# Designing a minibinder for an archaeal NusA-like factor

The target is the NusA-like transcription termination signal-binding factor from Archaea.

Target sequence: MRAFDTQTIRDIIQFEKLSKCSVVDSVFDGDTLYFVVKTKNIYDLIGKDGANIKRISAKVGKNLKVYLYSKDLNRFLSNVFQRKVKRFEVYEEDGRKMIRLFVLSRDKRFIVGQKGNNIKIMGEFLKRQFSITKIDIVELK

Starting binder sequence: MKPKFTIKNYDFGVFEAFFSSKNLSAALKFLKEAVNILDESPLKEIEDILMYEDKNGIYYAKITFKKIKQ

The predicted pose of the binder on its target:
Amino acid sequence: MRAFDTQTIRDIIQFEKLSKCSVVDSVFDGDTLYFVVKTKNIYDLIGKDGANIKRISAKVGKNLKVYLYSKDLNRFLSNVFQRKVKRFEVYEEDGRKMIRLFVLSRDKRFIVGQKGNNIKIMGEFLKRQFSITKIDIVELK
Amino acid sequence: MKPKFTIKNYDFGVFEAFFSSKNLSAALKFLKEAVNILDESPLKEIEDILMYEDKNGIYYAKITFKKIKQ
């Protein structure tokens, strides 16, 4: 039940030095490092046409995807799902905190990602940051 | 809940540093600081890092390192 290994911690340290951002949480899927970060300006981190994040990715030696942290669940969902969640409901079942995301049918594939990879990654972040153990997606329209 | 920090000395020059916190960011900060210190230490080598969450939502972070003899 390992959340982080030695190389991921070293990659986080290198990223923080290069980006001047703080990493709050991380997931590595074997290819891509997904970072939840604190920064005053996420657009500066990404840079024009992604130039800055690509530069950092090259130095770290892994693909990077970055998401802005918020302690507010609504804002966090907007940040990680690129404002495609129209509304959400938090509920409990057997003492476990769960979330229902309401999205337009046309946006569902982007929320879920190829073979469900995006929702799996975001699920790990929601679990660790907001104690959410299950994500249901409800299509609107 | 207060963060907890301990260092244990095992036989054969192997050491363990533990940290626990309900706050993931604090546990991650502990690991980052420990890695920076140990990576800059010529007489110490990191053996393993482990972080996990228990059923009460407490994060445990452990770093195992060994002393390299001259």
């Amino acid at each position: 039940m390992r959340a982080f290994d030695t190389q991921t911690i070293r990659d986080i340290i290198q990223f923080e030095k290069l980006s001047k951002c703080s990493v709050v949480d991380s997931v590595f899927d074997g290819d891509t490092l997904y970072f939840v970060v604190k920064t005053k300006n996420i657009y500066d981190l990404i840079g024009k046409d992604g130039a800055n994040i690509k530069r950092i990715s090259a130095k770290v030696g892994k693909n990077l995807k970055v998401y802005l942290y918020s302690k507010d669940l609504n804002r966090f969902l907007s940040n990680v799902f690129q404002r495609k969640v129209k509304r959400f409901e938090v509920y409990e079942e057997d003492g476990r905190k769960m979330i229902r995301l309401f999205v337009l049918s046309r946006d569902k594939r982007f929320i879920v990602g190829q073979k469900g990879n995006n929702i799996k990654i975001m699920g790990e972040f929601l679990k660790r940051q907001f104690s959410i153990t299950k994500i249901d997606i409800v299509e609107l329209k | 809940m207060k963060p907890k920090f301990t260092i244990k000395n095992y036989d054969f020059g192997v050491f363990e540093a533990f940290f626990s916190s309900k706050n993931l960011s604090a546990a991650l900060k502990f690991l980052k600081e420990a890695v920076n210190i140990l990576d800059e230490s010529p007489l110490k080598e990191i053996e393993d890092i482990l972080m996990y969450e228990d059923k009460n939502g407490i994060y445990y972070a452990k770093i195992t390192f060994k002393k390299i003899k001259q």

Every structure and outcome here reflects a computer prediction of the interface, not a laboratory measurement.

## 1. Ile49→Leu

Ile49→Leu leaves predicted affinity essentially unchanged. In the binder's third strand, Ile49 packs against target Thr6 and Ile9, and its backbone hydrogen-bonds to target Arg2. Leucine is equally large but branches differently. The modelled pose is too uncertain to show its contacts, and the starting design remains the current lead.

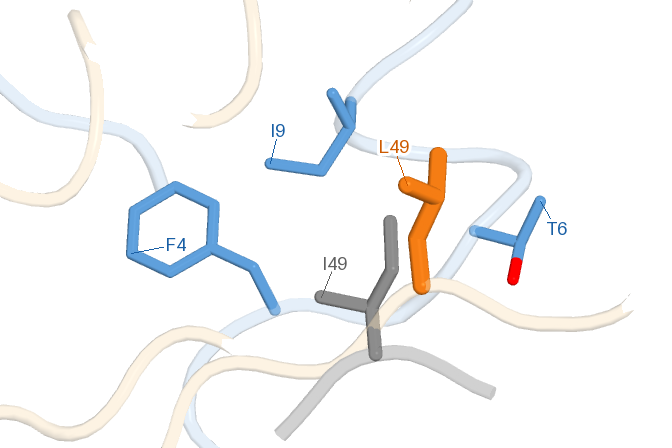
Ile49→Leu near target Phe4, Thr6 and Ile9, with the old side chain gray, the new one orange and target residues blue. The close-ups each come from a single predicted structure, whose polar contacts are dashed; the text goes by what most predictions agree on, which may be fewer bonds.

## 2. Pro3→Leu/Leu24→Phe

With Pro3→Leu/Leu24→Phe, predicted affinity increases sharply. Binder position 3, in a loop, makes no lasting contact before or after. In the binder's helix, Leu24 rests on target Asp25 and Arg128, and the larger Phe24 also reaches target Phe4. Binder Ser25 and Lys32 gain hydrogen bonds to the backbone of target Val24 and Val23, respectively.

Added aromatic packing is a plausible cause, although the two mutations are not tested separately. Both enter the current lead.

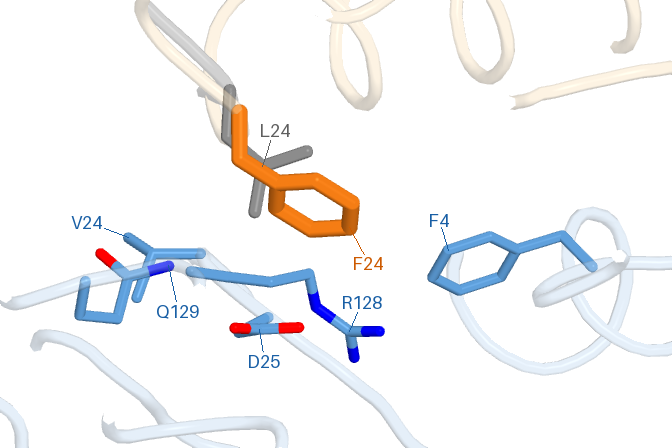
Leu24→Phe near target Phe4, Asp25 and Arg128.

## 3. Leu28→Lys/Val35→Gln/Glu53→Tyr

The variant Leu28→Lys/Val35→Gln/Glu53→Tyr underperforms badly in silico. In the current lead, helix residue Leu28 contacts target Phe4, Val35 covers target Ile9 and Ile13, and strand residue Glu53 only grazes target Met1 and Lys127. The variant has no reliable pose. Placing charged and polar groups against hydrophobic surface is probably costly, but no single mutation can be blamed.

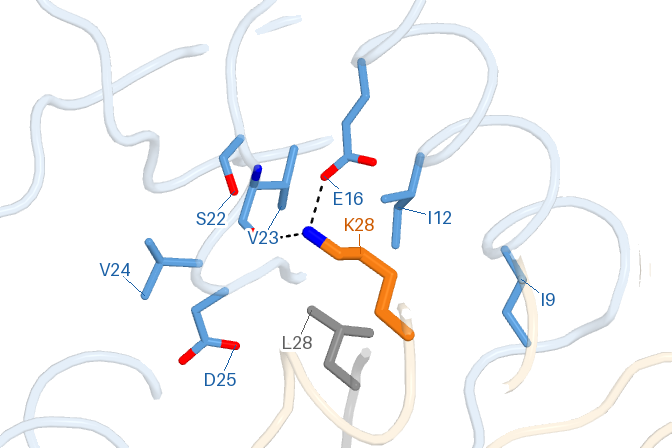
Leu28→Lys near target Ile9, Ile12, Val23 and Val24.

## 4. Leu28→Ala

Leu28→Ala causes a large decrease in predicted affinity. Alanine's methyl group no longer reaches target Phe4. Binder Lys32 also stops packing against target Glu16, as does binder Ile46 against target Thr6. Since alanine introduces no charge, the result suggests that this helix position needs hydrophobic bulk.

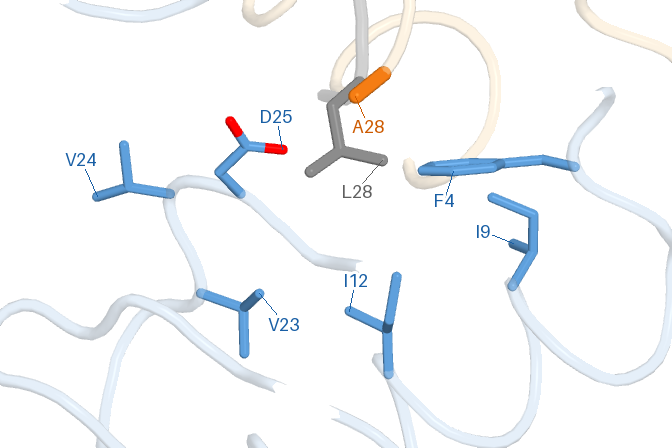
Leu28→Ala near target Phe4, Ile12, Val23 and Val24.

## 5. Leu28→Phe

Leu28→Phe outperforms the current lead in silico and is carried forward. Where leucine packs only on target Phe4, the ring also meets target Ile12, Val23 and Val24, apparently filling a hydrophobic patch more completely.

In the binder's strand, Ile49 and Glu53 gain backbone hydrogen bonds to target Thr6 and Met1, respectively. In exchange, binder Ser25 loses its bond to target Val24, and Lys32 stops packing on target Ile12 and Ile13.

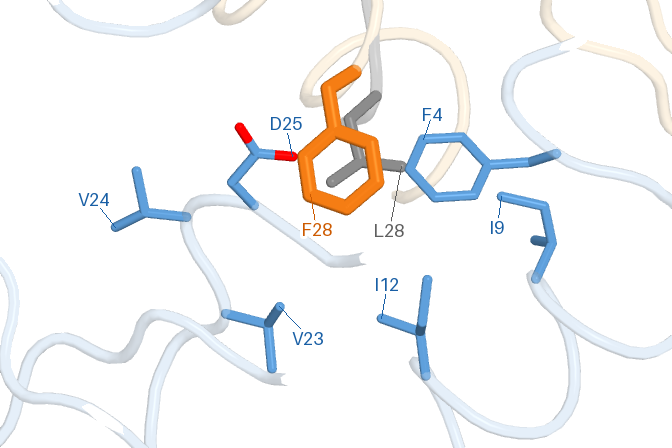
Leu28→Phe near target Phe4, Ile12, Val23 and Val24.

## 6. Leu50→Val/Met51→Phe

Predicted affinity holds steady with Leu50→Val/Met51→Phe, and neither mutation is kept. Both lie in the binder's third strand. The shorter Val50 loses leucine's contact with target Arg2. Phe51 retains methionine's backbone bonds with target Ala3 and Phe4 and its packing on Phe4, while adding packing on Ala3. The effects may cancel, or both may be small.

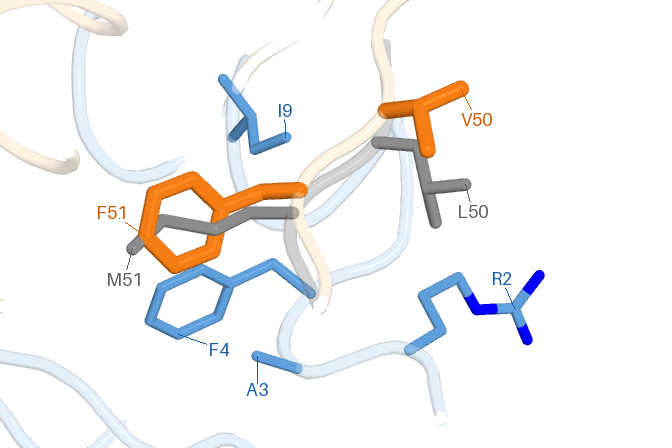
Leu50→Val/Met51→Phe near target Arg2, Ala3 and Phe4.

## 7. Met51→Leu

Met51→Leu decreases predicted affinity. Leucine packs on target Ala3 and Phe4 but keeps only the Ala3 backbone bond. Binder Ile49 and Glu53 also lose backbone bonds to target Thr6 and Met1, respectively, despite some added packing elsewhere. Leucine may fit this spot less comfortably than flexible methionine, loosening the strand's pairing with the target's N-terminal segment.

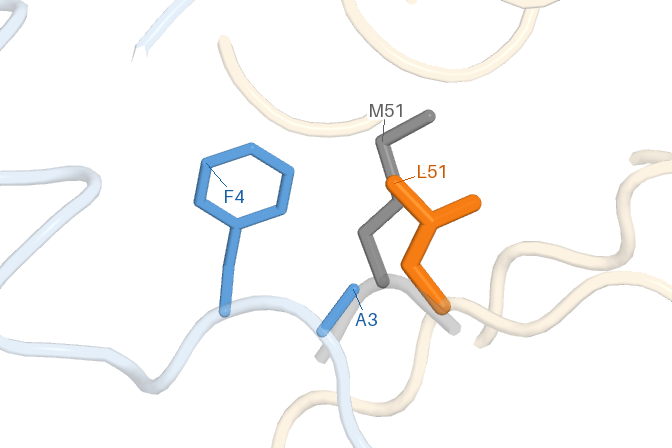
Met51→Leu near target Ala3 and Phe4.

## 8. Ser25→Asn

Ser25→Asn performs on a par with the current lead in silico and is set aside. Binder Ser25, in the helix, scarcely reaches target Gln129, whereas the longer asparagine hydrogen-bonds to it. Such a bond may gain little because both amides could otherwise bond to water.

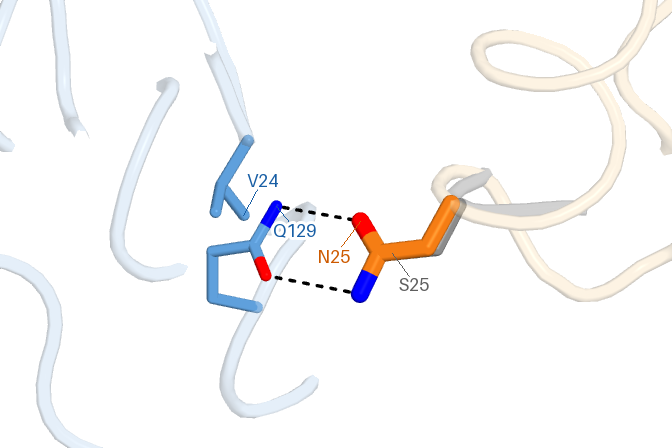
Ser25→Asn near target Val24 and Gln129.

## 9. Lys44→Phe/Ile49→Leu/Met51→Leu

Lys44→Phe/Ile49→Leu/Met51→Leu brings no appreciable change in predicted affinity, so the current lead stays. Along the binder's strand, position 44 has no stable contact either way, Leu49 reproduces isoleucine's contacts, and Leu51 keeps its packing and backbone bond with target Phe4 but loses the bond with Ala3.

Binder Tyr52 gains packing on target Met1 and Ala3, while binder Glu53 loses its Met1 bond and approaches the like-charged target Glu124. The cost of Leu51 seems to depend on its surroundings.

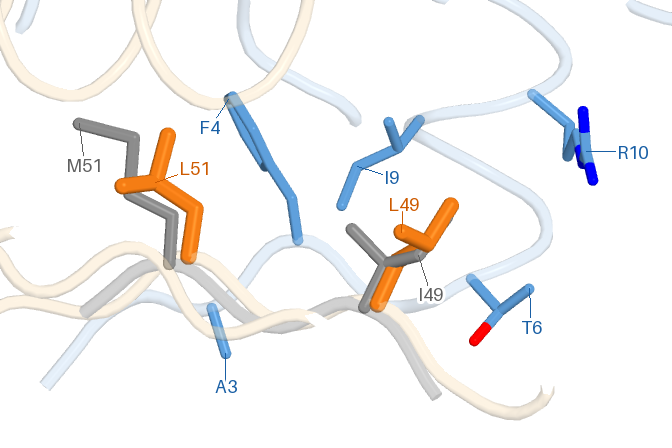
Ile49→Leu/Met51→Leu near target Ala3, Phe4, Thr6 and Ile9.

## 10. Phe18→Lys

Predicted affinity increases with Phe18→Lys, which joins the current lead. Neither side chain at this position in the binder's second strand makes a persistent target contact, so the contacts do not explain the gain. Lysine may simply suit the binder's own surface better.

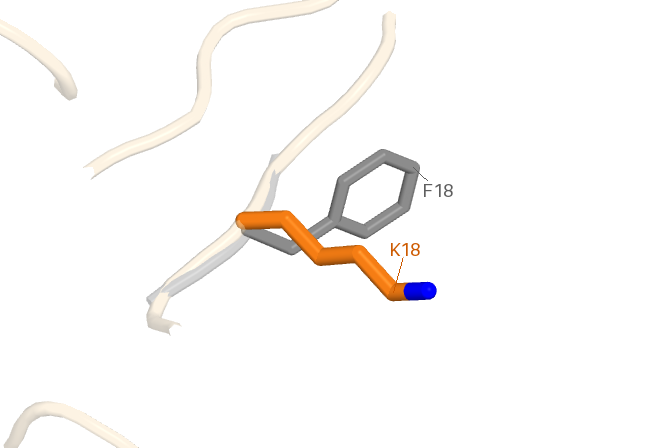
Phe18→Lys, with no target residue close enough to be drawn.

## 11. Met51→Leu

In the Lys18 background, Met51→Leu underperforms in silico by a wide margin. Leucine still packs on target Phe4, but both of methionine's backbone bonds, to target Ala3 and Phe4, disappear. Binder Asp48 and Ile49 each lose a bond to target Thr6, and Leu31 leaves target Ile9. New packing elsewhere does not compensate. As in variant 7, weakened strand pairing is a possible cause.

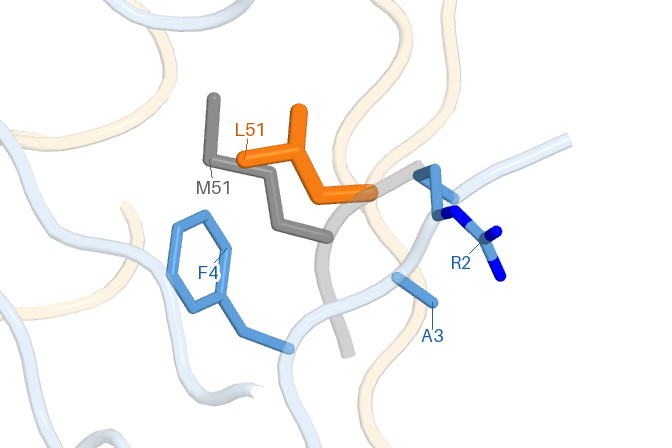
Met51→Leu near target Arg2, Ala3 and Phe4.

## 12. Phe28→Val

Predicted affinity decreases steeply with Phe28→Val. Valine keeps the contact with target Phe4 but gives up target Ile12, Val23 and Val24, and binder Asp48 and Ile49 each lose a bond to target Thr6. Together with the alanine and leucine results, this suggests that hydrophobicity alone is insufficient: the side chain must be large enough to span the patch.

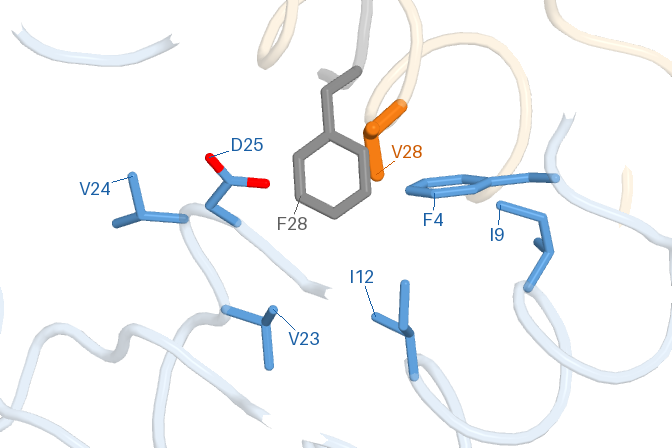
Phe28→Val near target Phe4, Ile12, Val23 and Val24.

## 13. Phe24→Leu/Ile46→Ser/Tyr52→Arg

Phe24→Leu/Ile46→Ser/Tyr52→Arg strongly underperforms the current lead in silico. In the helix, Leu24 keeps target Asp25 but loses Phe4 and Arg128. In the strand, Ser46 loses isoleucine's faint contact with target Arg10, and Arg52, like tyrosine, only brushes the target's N-terminus.

The salt bridge from binder Glu53 to target Lys127 breaks, as does the bond from binder Lys32 to target Val23, and binder Lys44 nears the like-charged target Arg10. The result fits a role for Phe24 without isolating it.

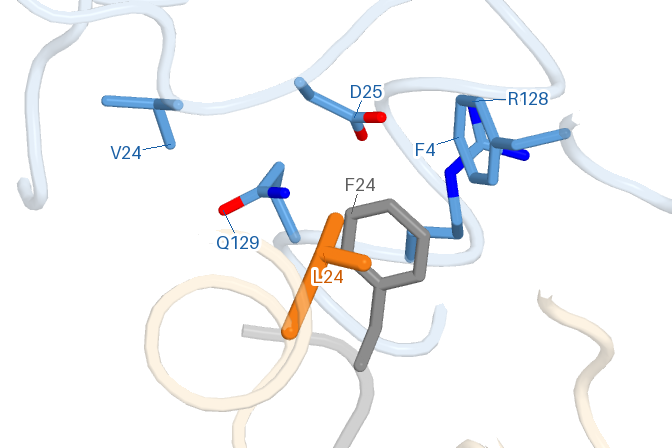
Phe24→Leu near target Phe4, Asp25 and Arg128.

## 14. Ile49→Leu

Tested alone in the current lead, Ile49→Leu is neutral in silico and is not retained. Leucine packs on target Phe4 and Asp5 as well as Thr6 and Ile9, but loses isoleucine's backbone bonds to Thr6. Binder Asp48 and Met51 lose bonds to target Thr6 and Phe4, respectively. Broader packing may offset the missing hydrogen bonds.

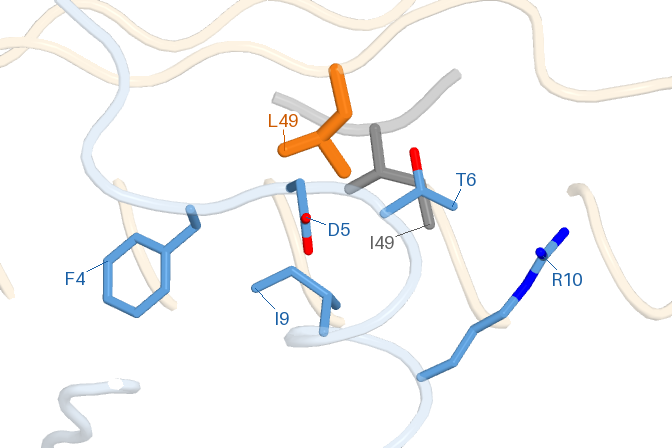
Ile49→Leu near target Phe4, Asp5, Thr6 and Ile9.

## 15. Ile46→Ala/Leu50→Phe/Glu53→Val

A large decrease in predicted affinity follows Ile46→Ala/Leu50→Phe/Glu53→Val. Two of these strand positions change little in their contacts: Ala46 still grazes target Arg10, and Phe50 still packs on target Arg2. Val53, however, loses glutamate's salt bridge with target Lys127 and its backbone bond with target Met1. That is the most visible loss, though all three mutations could contribute. A new salt bridge from binder Asp48 to target Arg2 does not rescue the variant.

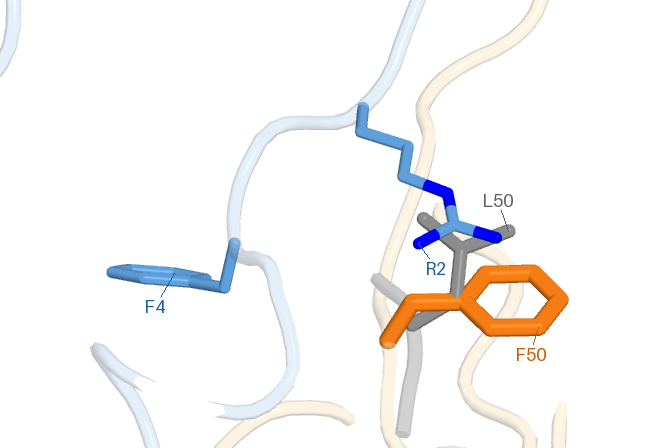
Leu50→Phe near target Arg2 and Phe4.

## 16. Glu53→Ser

On its own, Glu53→Ser decreases predicted affinity. Short, uncharged serine hardly reaches target Lys127, so the salt bridge disappears, along with the backbone bond to target Met1. Farther along the binder's strand, Asp48 and Ile49 lose bonds to target Thr6. Glutamate's charge and reach probably help hold this end of the strand in place.

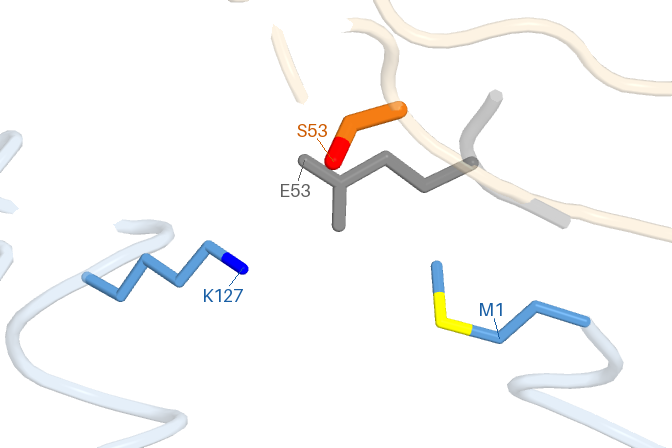
Glu53→Ser near target Met1 and Lys127.

## 17. Met1→His/Ile49→Phe/Lys69→Pro

The variant Met1→His/Ile49→Phe/Lys69→Pro underperforms severely in silico. Binder positions 1 and 69 lie in loops, with no consistent target contact before or after. Phe49 keeps isoleucine's packing on target Thr6 and Ile9 and adds Arg10, but loses the backbone-to-backbone bond with Thr6. The ring may be too bulky here, although effects from the loop mutations cannot be excluded.

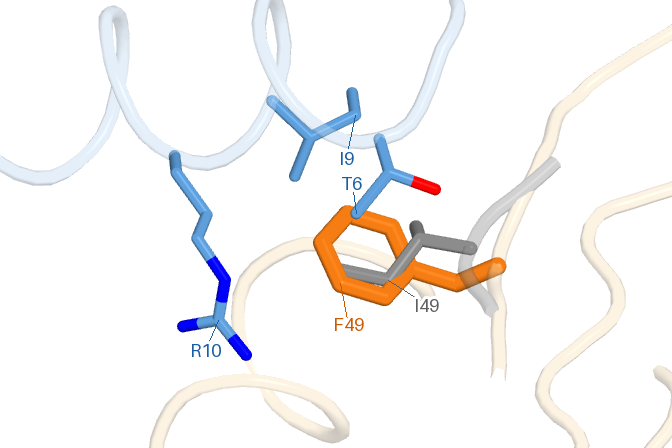
Ile49→Phe near target Thr6, Ile9 and Arg10.

## 18. Asn36→Lys/Asp48→Ser/Ile49→Leu

Asn36→Lys/Asp48→Ser/Ile49→Leu outperforms the current lead in silico, and all three mutations are kept. In the helix, Lys36 packs on target Ile13, which asparagine only skims. In the strand, Ser48 gives up aspartate's hydrogen bond to target Thr6. Leu49 trades its Thr6 contacts for Phe4 and Asp5 while keeping Ile9.

Binder Phe28, Val35 and Ile46 gain packing, and Met51 loses its backbone bond with target Phe4. Similar shifts accompany the neutral Ile49→Leu alone, so the gain probably involves Lys36, Ser48 or the combination.

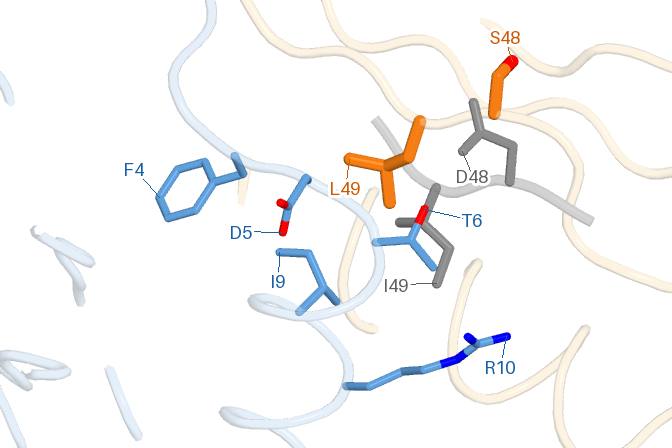
Asp48→Ser/Ile49→Leu near target Phe4, Asp5, Thr6 and Ile9.

## The final design

Variant 18 is the best design overall, with a confidently modelled interface and far higher predicted affinity than the start. It carries Pro3→Leu/Phe18→Lys/Leu24→Phe/Leu28→Phe/Asn36→Lys/Asp48→Ser/Ile49→Leu.

Final binder sequence: MKLKFTIKNYDFGVFEAKFSSKNFSAAFKFLKEAVKILDESPLKEIESLLMYEDKNGIYYAKITFKKIKQ

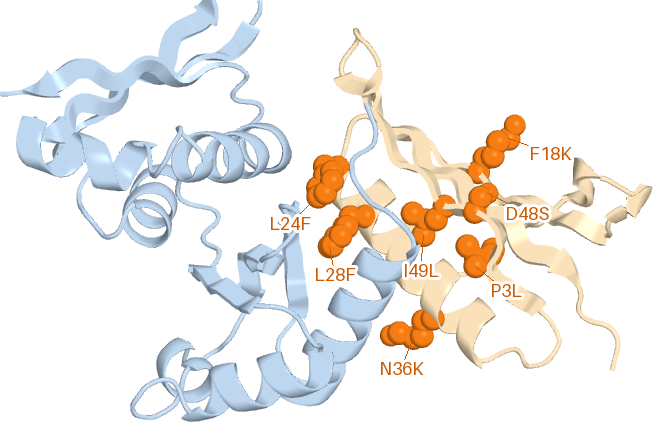
The final complex, with the target pale blue, the binder pale orange and side chains that differ from the start as orange spheres.

## What this target wants from a binder

The predictions favor large hydrophobic side chains around target Phe4. The clearest case is binder Phe28, which also covers target Ile12, Val23 and Val24. Phe24 adds contacts with target Phe4, Asp25 and Arg128, though its benefit is never isolated. Farther along the helix, Val35 covers target Ile9 and Ile13, and Lys36 also rests on Ile13.

In the binder's strand, the predictions favor isoleucine or leucine at 49, against target Ile9, and methionine at 51, packing on target Phe4 with its backbone paired to Ala3. Among the charged contacts, Glu53 with target Lys127 has direct support. Binder Lys32 with target Glu16 and binder Asp39 with target Arg10 are present but untested.

The predictions argue against shrinking position 28, removing the charge at 53 or placing leucine at 51. Combinations that put polar residues at 28 and 35, or phenylalanine at 49, also fare poorly. An extra contact is no guarantee of higher predicted affinity, and a mutation away from the interface, such as Phe18→Lys, can still raise it.